Biochemist: Our target is an NlpC/P60 domain-containing protein from Candidatus Magasanikbacteria, perhaps one domain of it. This family is best known for enzymes that cut cell-wall peptides. The binder is a nanobody. Both chains are numbered straight through, so the nanobody's numbers follow no antibody scheme.
Target sequence: MSTLSQPALDVIYAYETLTFGSTEVMCPYVNNKRQKVRGALRALIGKGSPEEIEEEATILALRKHIDLRKADPEMLKTFLVDNNLGIDCSGFVYHVLDAEMKATKGISLKKVLSFPLASSPIRRLLTKLRPVENTNVKTLAHEKNSSTVSLSDIAAGDFITMNGSKKVGNPDHVLLVASVDGNTVSLVHSFKLPKDGKYNHGIKHCSVTISNPTKSLSEQKWDDEEILAAVKDADVVEMRRLGM
Starting nanobody: QVQLVESGGGLVQTGGSLRLSCAASGRTDSIYTMGWFRQAPGKEREFVSSIIWLFNIKFYANSVKGRFTISRDNAKNTVYLQMNSLKAEDTAVYYCAASKNTKYDLTEESDYDYWGQGTQVTVSS

Folding the sequences together gives this model.
Amino acid sequence: MSTLSQPALDVIYAYETLTFGSTEVMCPYVNNKRQKVRGALRALIGKGSPEEIEEEATILALRKHIDLRKADPEMLKTFLVDNNLGIDCSGFVYHVLDAEMKATKGISLKKVLSFPLASSPIRRLLTKLRPVENTNVKTLAHEKNSSTVSLSDIAAGDFITMNGSKKVGNPDHVLLVASVDGNTVSLVHSFKLPKDGKYNHGIKHCSVTISNPTKSLSEQKWDDEEILAAVKDADVVEMRRLGM
Amino acid sequence: QVQLVESGGGLVQTGGSLRLSCAASGRTDSIYTMGWFRQAPGKEREFVSSIIWLFNIKFYANSVKGRFTISRDNAKNTVYLQMNSLKAEDTAVYYCAASKNTKYDLTEESDYDYWGQGTQVTVSS
């Protein structure tokens, strides 16, 4: 059995239990398709840590004369979603992998990621000053940052990248491998599925059973048909592992 | 506020198999780990197996590794203990337990917040 470290699991739990007073709420998904504001706080662009999102939500609520510590979970979730406070898929994977790398290797994720999609060498250096803000699914899928993994060799900390969309215009997406038990792969990600509606999106869990490792990911046994539909819609779907 | 109901206990011969079930109900959204303990007559209750629910991460006592398998069914809020190659020393009351604690390696009774009533397993030669 392969599993994420306790510090990495703690980051996942912290996103599932954003805390305001004694009340907890799951962090919503945010689809941040563009860079609206240069220099914006990470929490405002879907890249914040659990603590940064909690802090920004508290500040915004105070400006609106709302005390989030007195809100019930439904009101908290509505407030976060309506104010675009949440975590996008690559920001979530970034923060979890950063904790995993620190726990297992003693090194931060920013020291192993490159930003080869930057327009110049000077721009590439500057983007490295704000690494999570500049990490997207294409960054994680880039050959300078990761390599493909055979479906017979999957380990915790590997991730599935989904780039492009054949029909429905789905965003690029990434799912993190939390554990592997035999041929059952447990996955965690930040996403919005059709069944979630407006307010029930956020941290999601699913599994895929690798029935034949010589076949594609879309041909394996998934326990969630909406995630499988997204896998089938993507132009490129790969199991990948960070390079060292 | 969490109720745990065990089932599947009974009498079995040495070398046989049993499957225990534990159905969870109530406010289960705060439960991160479910596990099995057992108590033989005249002995302290001991850890058997646990599963971190959301991540399918499994732990076993050394005495049951390779013979017992813990698993889950998310749709039914149920955890299972498949017990194979049963021995006389496996005779005990088996208890389902649940914990709000998010840490690994929850092997002590004090790590668990909710307990079932127990189900008897008797292994005869």
């Amino acid at each position: 059995m392969s599993t994420l470290s306790q510090p990495a699991l703690d980051v996942i739990y912290a996103y599932e239990t954003l805390t305001f007073g004694s009340t907890e709420v799951m962090c919503p998904y945010v689809n941040n398709k563009r860079q609206k504001v240069r220099g914006a706080l990470r929490a405002l662009i879907g890249k914040g840590s659990p603590e940064e999102i909690e802090e920004e939500a508290t500040i915004l609520a105070l400006r609106k004369h709302i005390d989030l510590r007195k809100a019930d979970p439904e009101m908290l979730k509505t407030f976060l979603v309506d104010n675009n406070l949440g975590i996008d898929c690559s920001g979530f994977v970034y923060h979890v992998l950063d904790a995993e790398m620190k726990a297992t290797k003693g090194i931060s994720l920013k020291k192993v990621l490159s930003f080869p999609l930057a327009s110049s060498p000077i721009r590439r250096l500057l983007t490295k000053l704000r690494p999570v803000e500049n990490t997207n699914v294409k960054t994680l899928a880039h050959e300078k940052n990761s390599s493909t993994v055979s479906l017979s060799d999957i380990a915790a900390g590997d991730f599935i990248t989904m780039n492009g969309s054949k029909k429905v215009g789905n965003p690029d997406h990434v799912l993190l491998v939390a554990s592997v038990d035999g041929n059952t792969v447990s996955l965690v990600h930040s996403f919005k599925l059709p069944k979630d509606g407006k307010y029930n999106h956020g941290i999601k869990h699913c599994s895929v059973t690798i029935s034949n490792p010589t076949k594609s990911l879309s041909e394996q046994k998934w326990d969630d048909e909406e995630i499988l539909a997204a896998v089938k819609d993507a132009d490129v779907v790969e199991m990948r592992r960070l390079g060292m | 506020q969490v109720q745990l109901v065990e089932s599947g206990g009974g009498l079995v011969q040495t070398g046989g198999s049993l499957r225990l079930s534990c159905a969870a109900s109530g406010r289960t959204d705060s439960i991160y780990t479910m596990g099995w303990f057992r108590q033989a007559p005249g002995k302290e209750r001991e850890f058997v197996s646990s599963i971190i629910w959301l991540f399918n991460i499994k732990f076993y006592a050394n005495s049951v590794k390779g013979r017992f398998t813990i698993s889950r069914d998310n749709a039914k809020n149920t955890v299972y203990l498949q017990m194979n190659s049963l021995k006389a020393e496996d005779t005990a009351v088996y208890y389902c337990a649940a914990s709000k604690n998010t840490k690994y390696d929850l092997t002590e009774e004090s790590d668990y917040d909710y307990w079932g009533q127990g189900t008897q397993v008797t292994v005869s030669s």
What does the site look like?

Structural biologist: It joins the target's first residues to strands from later in the chain. L9, I12 and A178 offer greasy surface, Y13 adds an aromatic ring, and E16 and D181 are acidic. In the starting model, the nanobody's F55 sits against L9, I12, Y13, A178 and H205, while its K58 forms a salt bridge with D181. L54 touches H205, I57 touches T3 and S179, and Y32 and T102 rest on Y13. Y104 covers Q6 and L9 and hydrogen-bonds to T3 and the backbone of L4. All of this, structures and verdicts alike, is computed; no experiment stands behind it.

Biochemist: First mutant: L54R in CDR2 with N101S in CDR3. Is the pair tolerated without loss of affinity?

Structural biologist: Yes, and predicted affinity even improves, so both swaps carry forward. L54 only touched the target's H205. R54 keeps that contact, adds a backbone hydrogen bond to H205, and forms a salt bridge with E16. Position 101 has no steady target contact before or after. The new charge pairing is a plausible reason for the gain, though the two swaps were never separated.

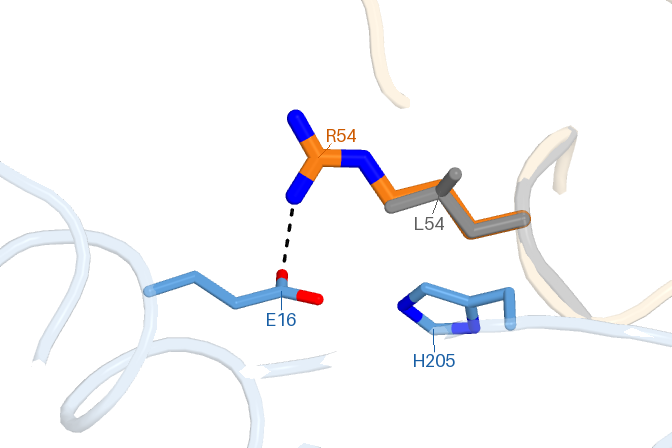
L54R, with the old side chain in gray, the new one in orange and the target's E16 and H205 in blue. The close-ups each come from a single predicted structure, whose polar contacts are dashed; only those that persist from model to model count as bonds in the text.

Biochemist: Next, T102P in CDR3. Gain, loss or neutral with respect to binding?

Structural biologist: Loss, by prediction. P102 keeps what T102 had, a backbone hydrogen bond to Q6 and packing against Y13, so its own contacts don't explain the drop. The changes are elsewhere: F55 loses Y13 and Y104 loses S5, while I57 picks up L9. Proline's stiff ring may disturb the loop, but that is an inference. T102 stays.

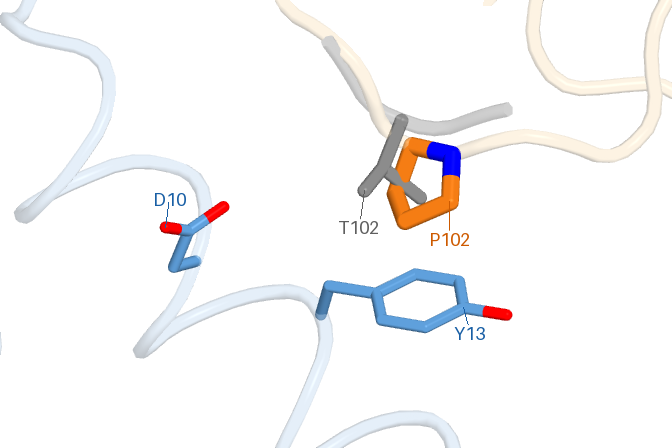
T102P beside the target's D10 and Y13.

Biochemist: Y32H in CDR1 together with F55R in CDR2. Is that a stronger or weaker binder than the running best?

Structural biologist: Much weaker, the model predicts, and it no longer settles on a pose it trusts. Y32 was resting on Y13. F55 was packed among L9, I12, Y13, A178 and H205, with backbone hydrogen bonds to S179 and S186. Putting arginine's charge against that greasy surface probably hurts, but the pair can't tell us how much each swap contributes. The running best is unchanged.

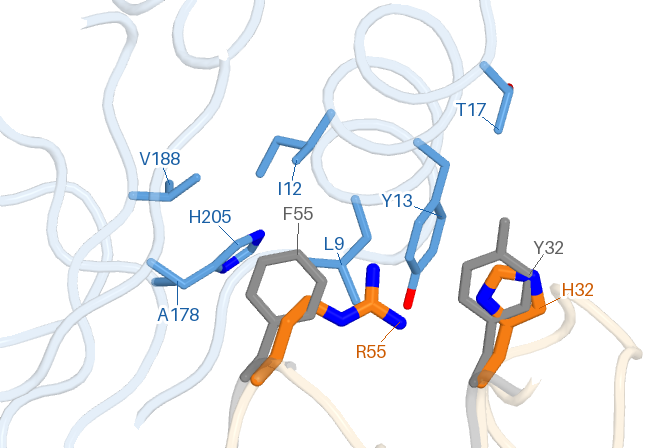
F55R and Y32H laid onto the earlier design's pose, near the target's L9, I12, Y13, T17, A178, V188 and H205.

Biochemist: I52L, in CDR2. What's it likely to do to binding?

Structural biologist: Likely nothing. I52 only grazes Y13, and L52 grazes Y13 and L9. The two side chains are equally greasy and the same size, which fits a flat prediction. The running best keeps I52.

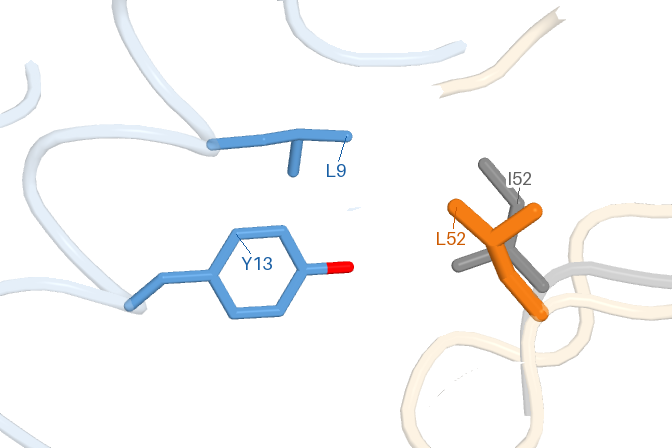
I52L beside the target's L9 and Y13.

Biochemist: Back to position 54 with R54Y. Does it favour or disfavour binding to the target?

Structural biologist: It strongly disfavours binding in the prediction, and the trusted pose is gone. R54 was holding E16 through a salt bridge and also contacting H205. Tyrosine has no positive charge to offer E16, which is the likeliest reason. R54 stays.

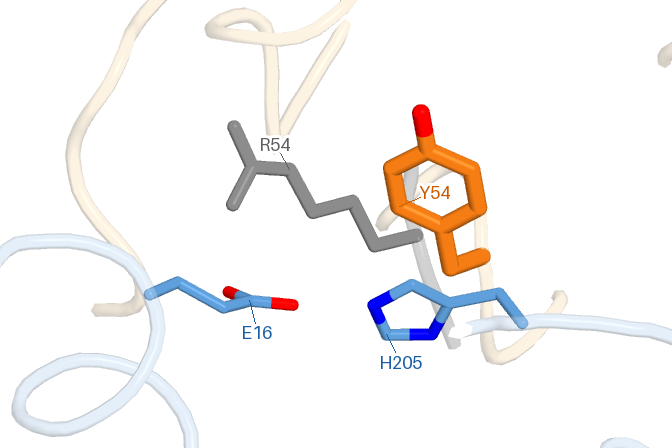
R54Y beside the target's E16 and H205.

Biochemist: F55I, this time with nothing else changed. What is the expected binding outcome?

Structural biologist: Probably much diminished binding, again without a dependable pose. Isoleucine is greasy too, so greasiness alone doesn't seem to be enough here. It is smaller than phenylalanine and has no aromatic ring, so it may fill the space between L9, I12, Y13, A178 and H205 less well. F55 stays.

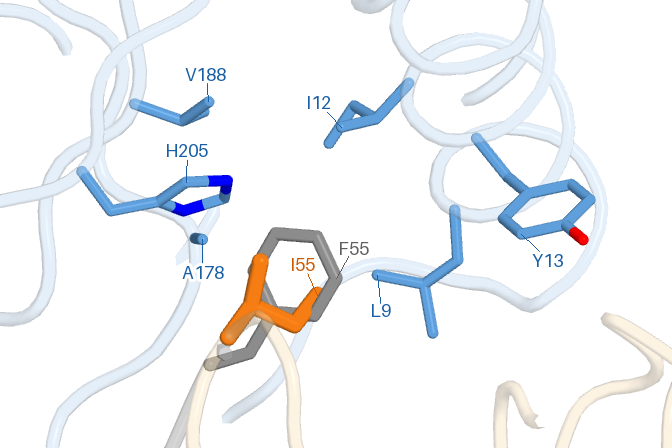
F55I near the target's L9, I12, Y13, A178, V188 and H205.

Biochemist: N56I in CDR2 with K103T in CDR3. Are they tolerated without loss of affinity?

Structural biologist: No, some affinity is predicted to be lost. The contacts say little about why. N56 lies loosely near M1, S179, D181, T184 and S186, and I56 loses only S186. Position 103 grazes Q6 either way. A greasy side chain among mostly polar neighbours may be a poor match, but the swaps came together, so neither can be blamed. Both are dropped.

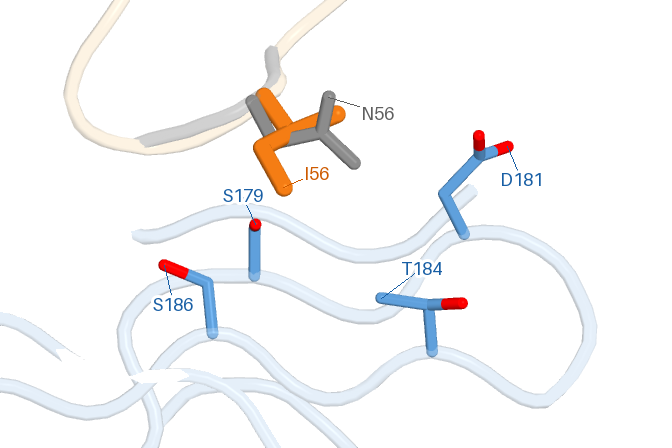
N56I near the target's S179, D181, T184 and S186.

Biochemist: K58M, in CDR2. Gain, loss or neutral?

Structural biologist: Loss, and a large one by prediction, with no pose the model stands behind. K58 packs against M1 and D181 and forms a salt bridge with D181. Methionine is also long and flexible but carries no charge, so the missing salt bridge is the natural suspect. K58 stays.

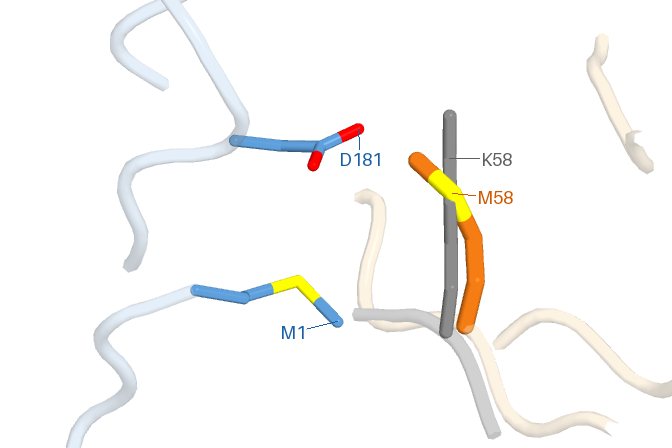
K58M beside the target's M1 and D181.

Biochemist: R54H plus N56S, both in CDR2. Stronger or weaker than the running best?

Structural biologist: Far weaker, as predicted, and the pose is lost once more. R54 gives up its partners E16 and H205, and N56 its loose contacts around S179 and D181. Histidine is shorter than arginine and mostly uncharged at neutral pH, so a weakened hold on E16 is a fair guess. The share owed to N56S is unknown. Neither swap is kept.

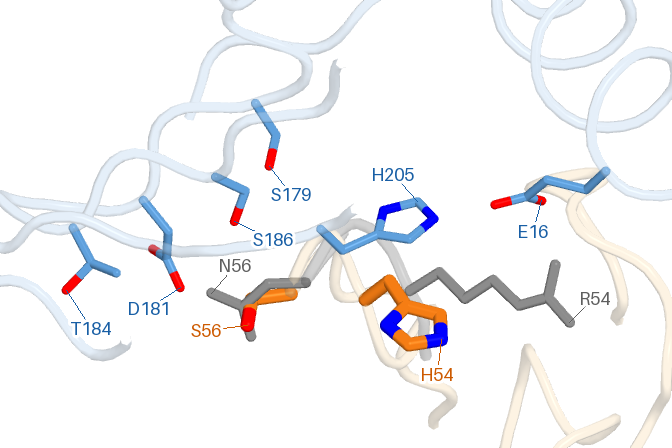
R54H and N56S near the target's E16, S179, D181, T184, S186 and H205.

Biochemist: E108G, in CDR3. What's that likely to do to binding?

Structural biologist: Likely nothing. Neither E108 nor G108 has a steady contact with the target, so losing the side chain costs nothing visible at the interface. The running best keeps E108.

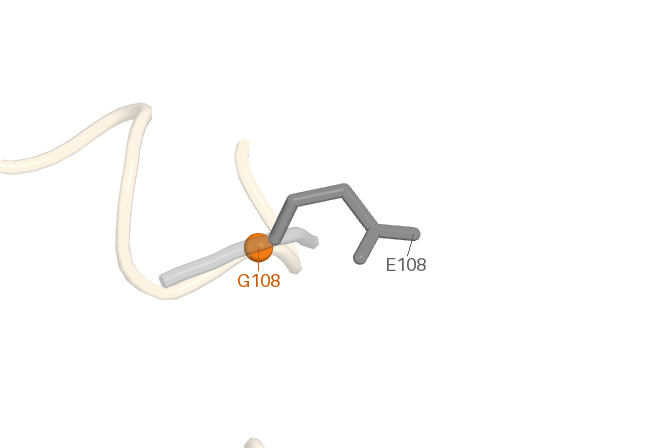
E108G, with no target residue close enough to be drawn.

Biochemist: N56H in CDR2 with Y104N in CDR3. Do they favour or disfavour binding?

Structural biologist: Together they strongly disfavour it, by prediction. H56 still grazes M1, S179 and S186 but leaves D181 and T184. The change at 104 is bigger. Y104 bonded to T3 and the backbone of L4 and packed on S5, Q6 and L9. N104 keeps the backbone bond to Q6 and gains another to that residue, but loses the rest. Asparagine is small and polar, a likely poor cover for L9, though the pair leaves the blame shared. Both are dropped.

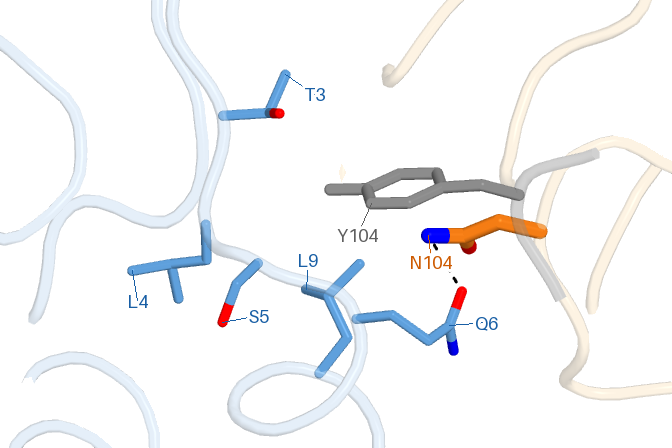
Y104N near the target's T3, L4, S5, Q6 and L9.

Biochemist: F55Y, which only adds a hydroxyl to the ring. What is the expected binding outcome?

Structural biologist: Probably far poorer binding, and no reliable pose. The ring is still there, so aromaticity alone doesn't satisfy this spot either. The extra polar group may sit badly against greasy neighbours such as L9, I12 and A178. F55 stays.

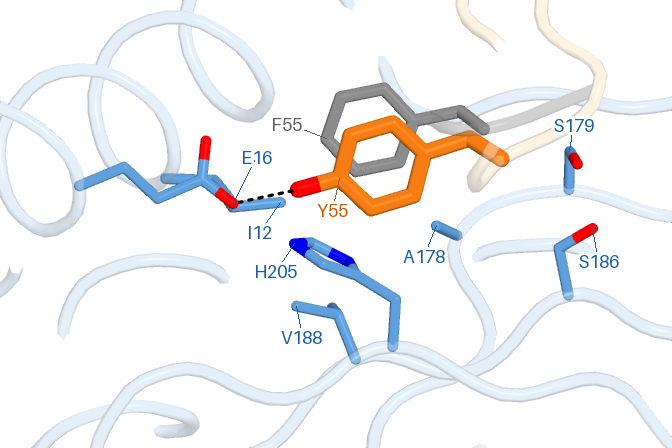
F55Y near the target's I12, E16, A178, S179, S186, V188 and H205.

Biochemist: T102A and Y104N, both in CDR3. Tolerated without loss of affinity?

Structural biologist: No, the predicted loss is large. A102 only grazes Q6 and Y13, without T102's backbone bond to Q6, and N104 has no steady contact at all. Elsewhere R54 stops packing on E16. Y32 gains a hydrogen bond to E16, F55 reaches V188 and I57 reaches L9, yet these don't make up for it. Two small side chains probably leave CDR3 with too little grip, but the swaps can't be separated. T102 and Y104 remain.

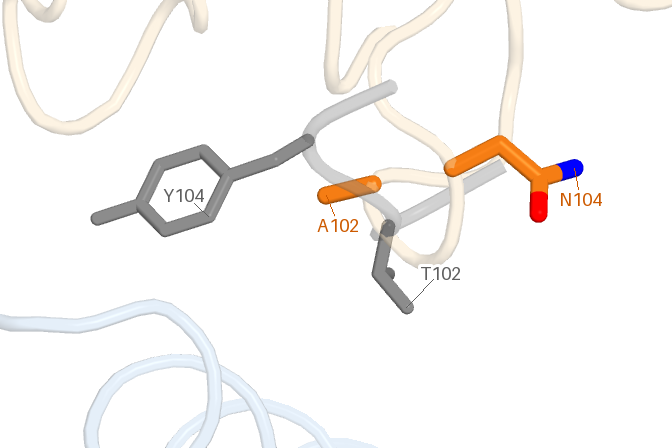
Y104N and T102A, with the old binder laid onto the new pose and no target residue close enough to be drawn.

Biochemist: I57V, in CDR2. Gain, loss or neutral?

Structural biologist: Loss, and again a large one in the prediction. I57 packs on M1 and T3; V57 keeps M1 but not T3, and Y104 loses S5. Valine is one carbon smaller, which could explain the missing T3 contact. The drop still looks bigger than those contacts would suggest. I57 stays.

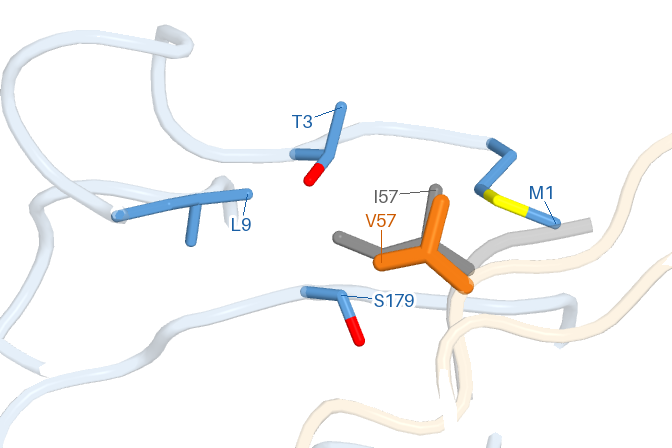
I57V near the target's M1, T3, L9 and S179.

Biochemist: Y104L, on its own. Stronger or weaker than the running best?

Structural biologist: Stronger, by prediction, so L104 joins R54 and S101 in the running best. L104 gives up the side-chain hydrogen bonds to T3 and the backbone of L4, along with the S5 contact. It keeps the backbone bond to Q6 and the packing on Q6 and L9. One reading is that a greasy side chain suits L9 well enough to outweigh the lost bonds.

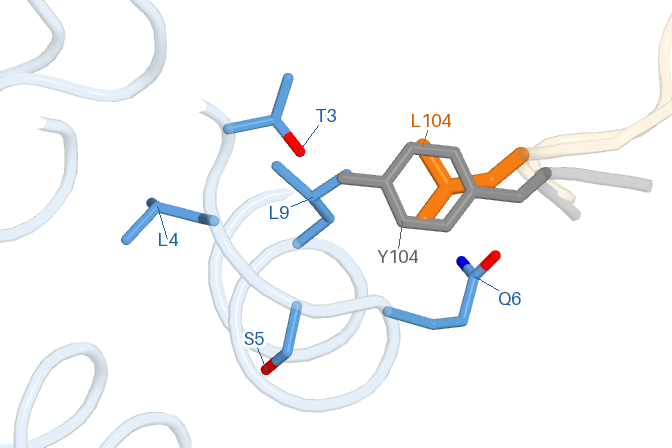
Y104L near the target's T3, L4, S5, Q6 and L9.

Biochemist: Last, Y32H in CDR1 with T102P in CDR3, on that new background. What's the pair likely to do to binding?

Structural biologist: Likely diminish it. H32 still packs on Y13, as Y32 did. P102 also stays on Y13, but its backbone bond moves from Q6 to Y13. That lost tie to Q6 may matter, and T102P alone was also predicted to be worse. What Y32H adds is unclear. Neither swap is kept.

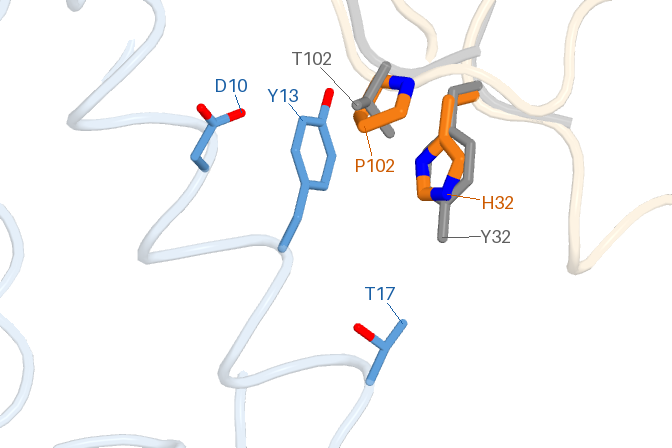
T102P and Y32H near the target's D10, Y13 and T17.

Biochemist: So which design ends up on top?

Structural biologist: The starting nanobody with L54R, N101S and Y104L. It is predicted to be far better than the start, with moderate confidence in its interface.
Final nanobody: QVQLVESGGGLVQTGGSLRLSCAASGRTDSIYTMGWFRQAPGKEREFVSSIIWRFNIKFYANSVKGRFTISRDNAKNTVYLQMNSLKAEDTAVYYCAASKSTKLDLTEESDYDYWGQGTQVTVSS

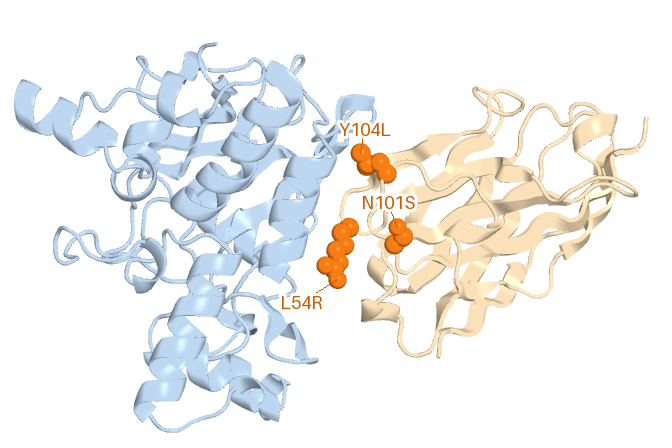
The whole final complex, target in pale blue and binder in pale orange, with the side chains that differ from the start as orange spheres.

Biochemist: What does this target want from a binder, then?

Structural biologist: The predictions favor a greasy centre with a positive charge for each acid. At 55, keep phenylalanine: isoleucine and tyrosine each fail alone, and arginine fails alongside Y32H. At 58, keep lysine for D181; uncharged methionine does badly. At 54, arginine suits E16 and H205, while tyrosine fails, as does histidine when paired with N56S.

At 57, isoleucine is favored over the slightly smaller valine. At 104, leucine against Q6 and L9 beats tyrosine, and asparagine sits in two poor pairs. At 102, keep threonine and avoid proline; alanine was only seen beside Y104N. Y32 rests on Y13, but histidine there was never tried alone. N56 is best left as it is, though every swap there came with another. I52L and E108G look neutral, so those positions seem to have some freedom.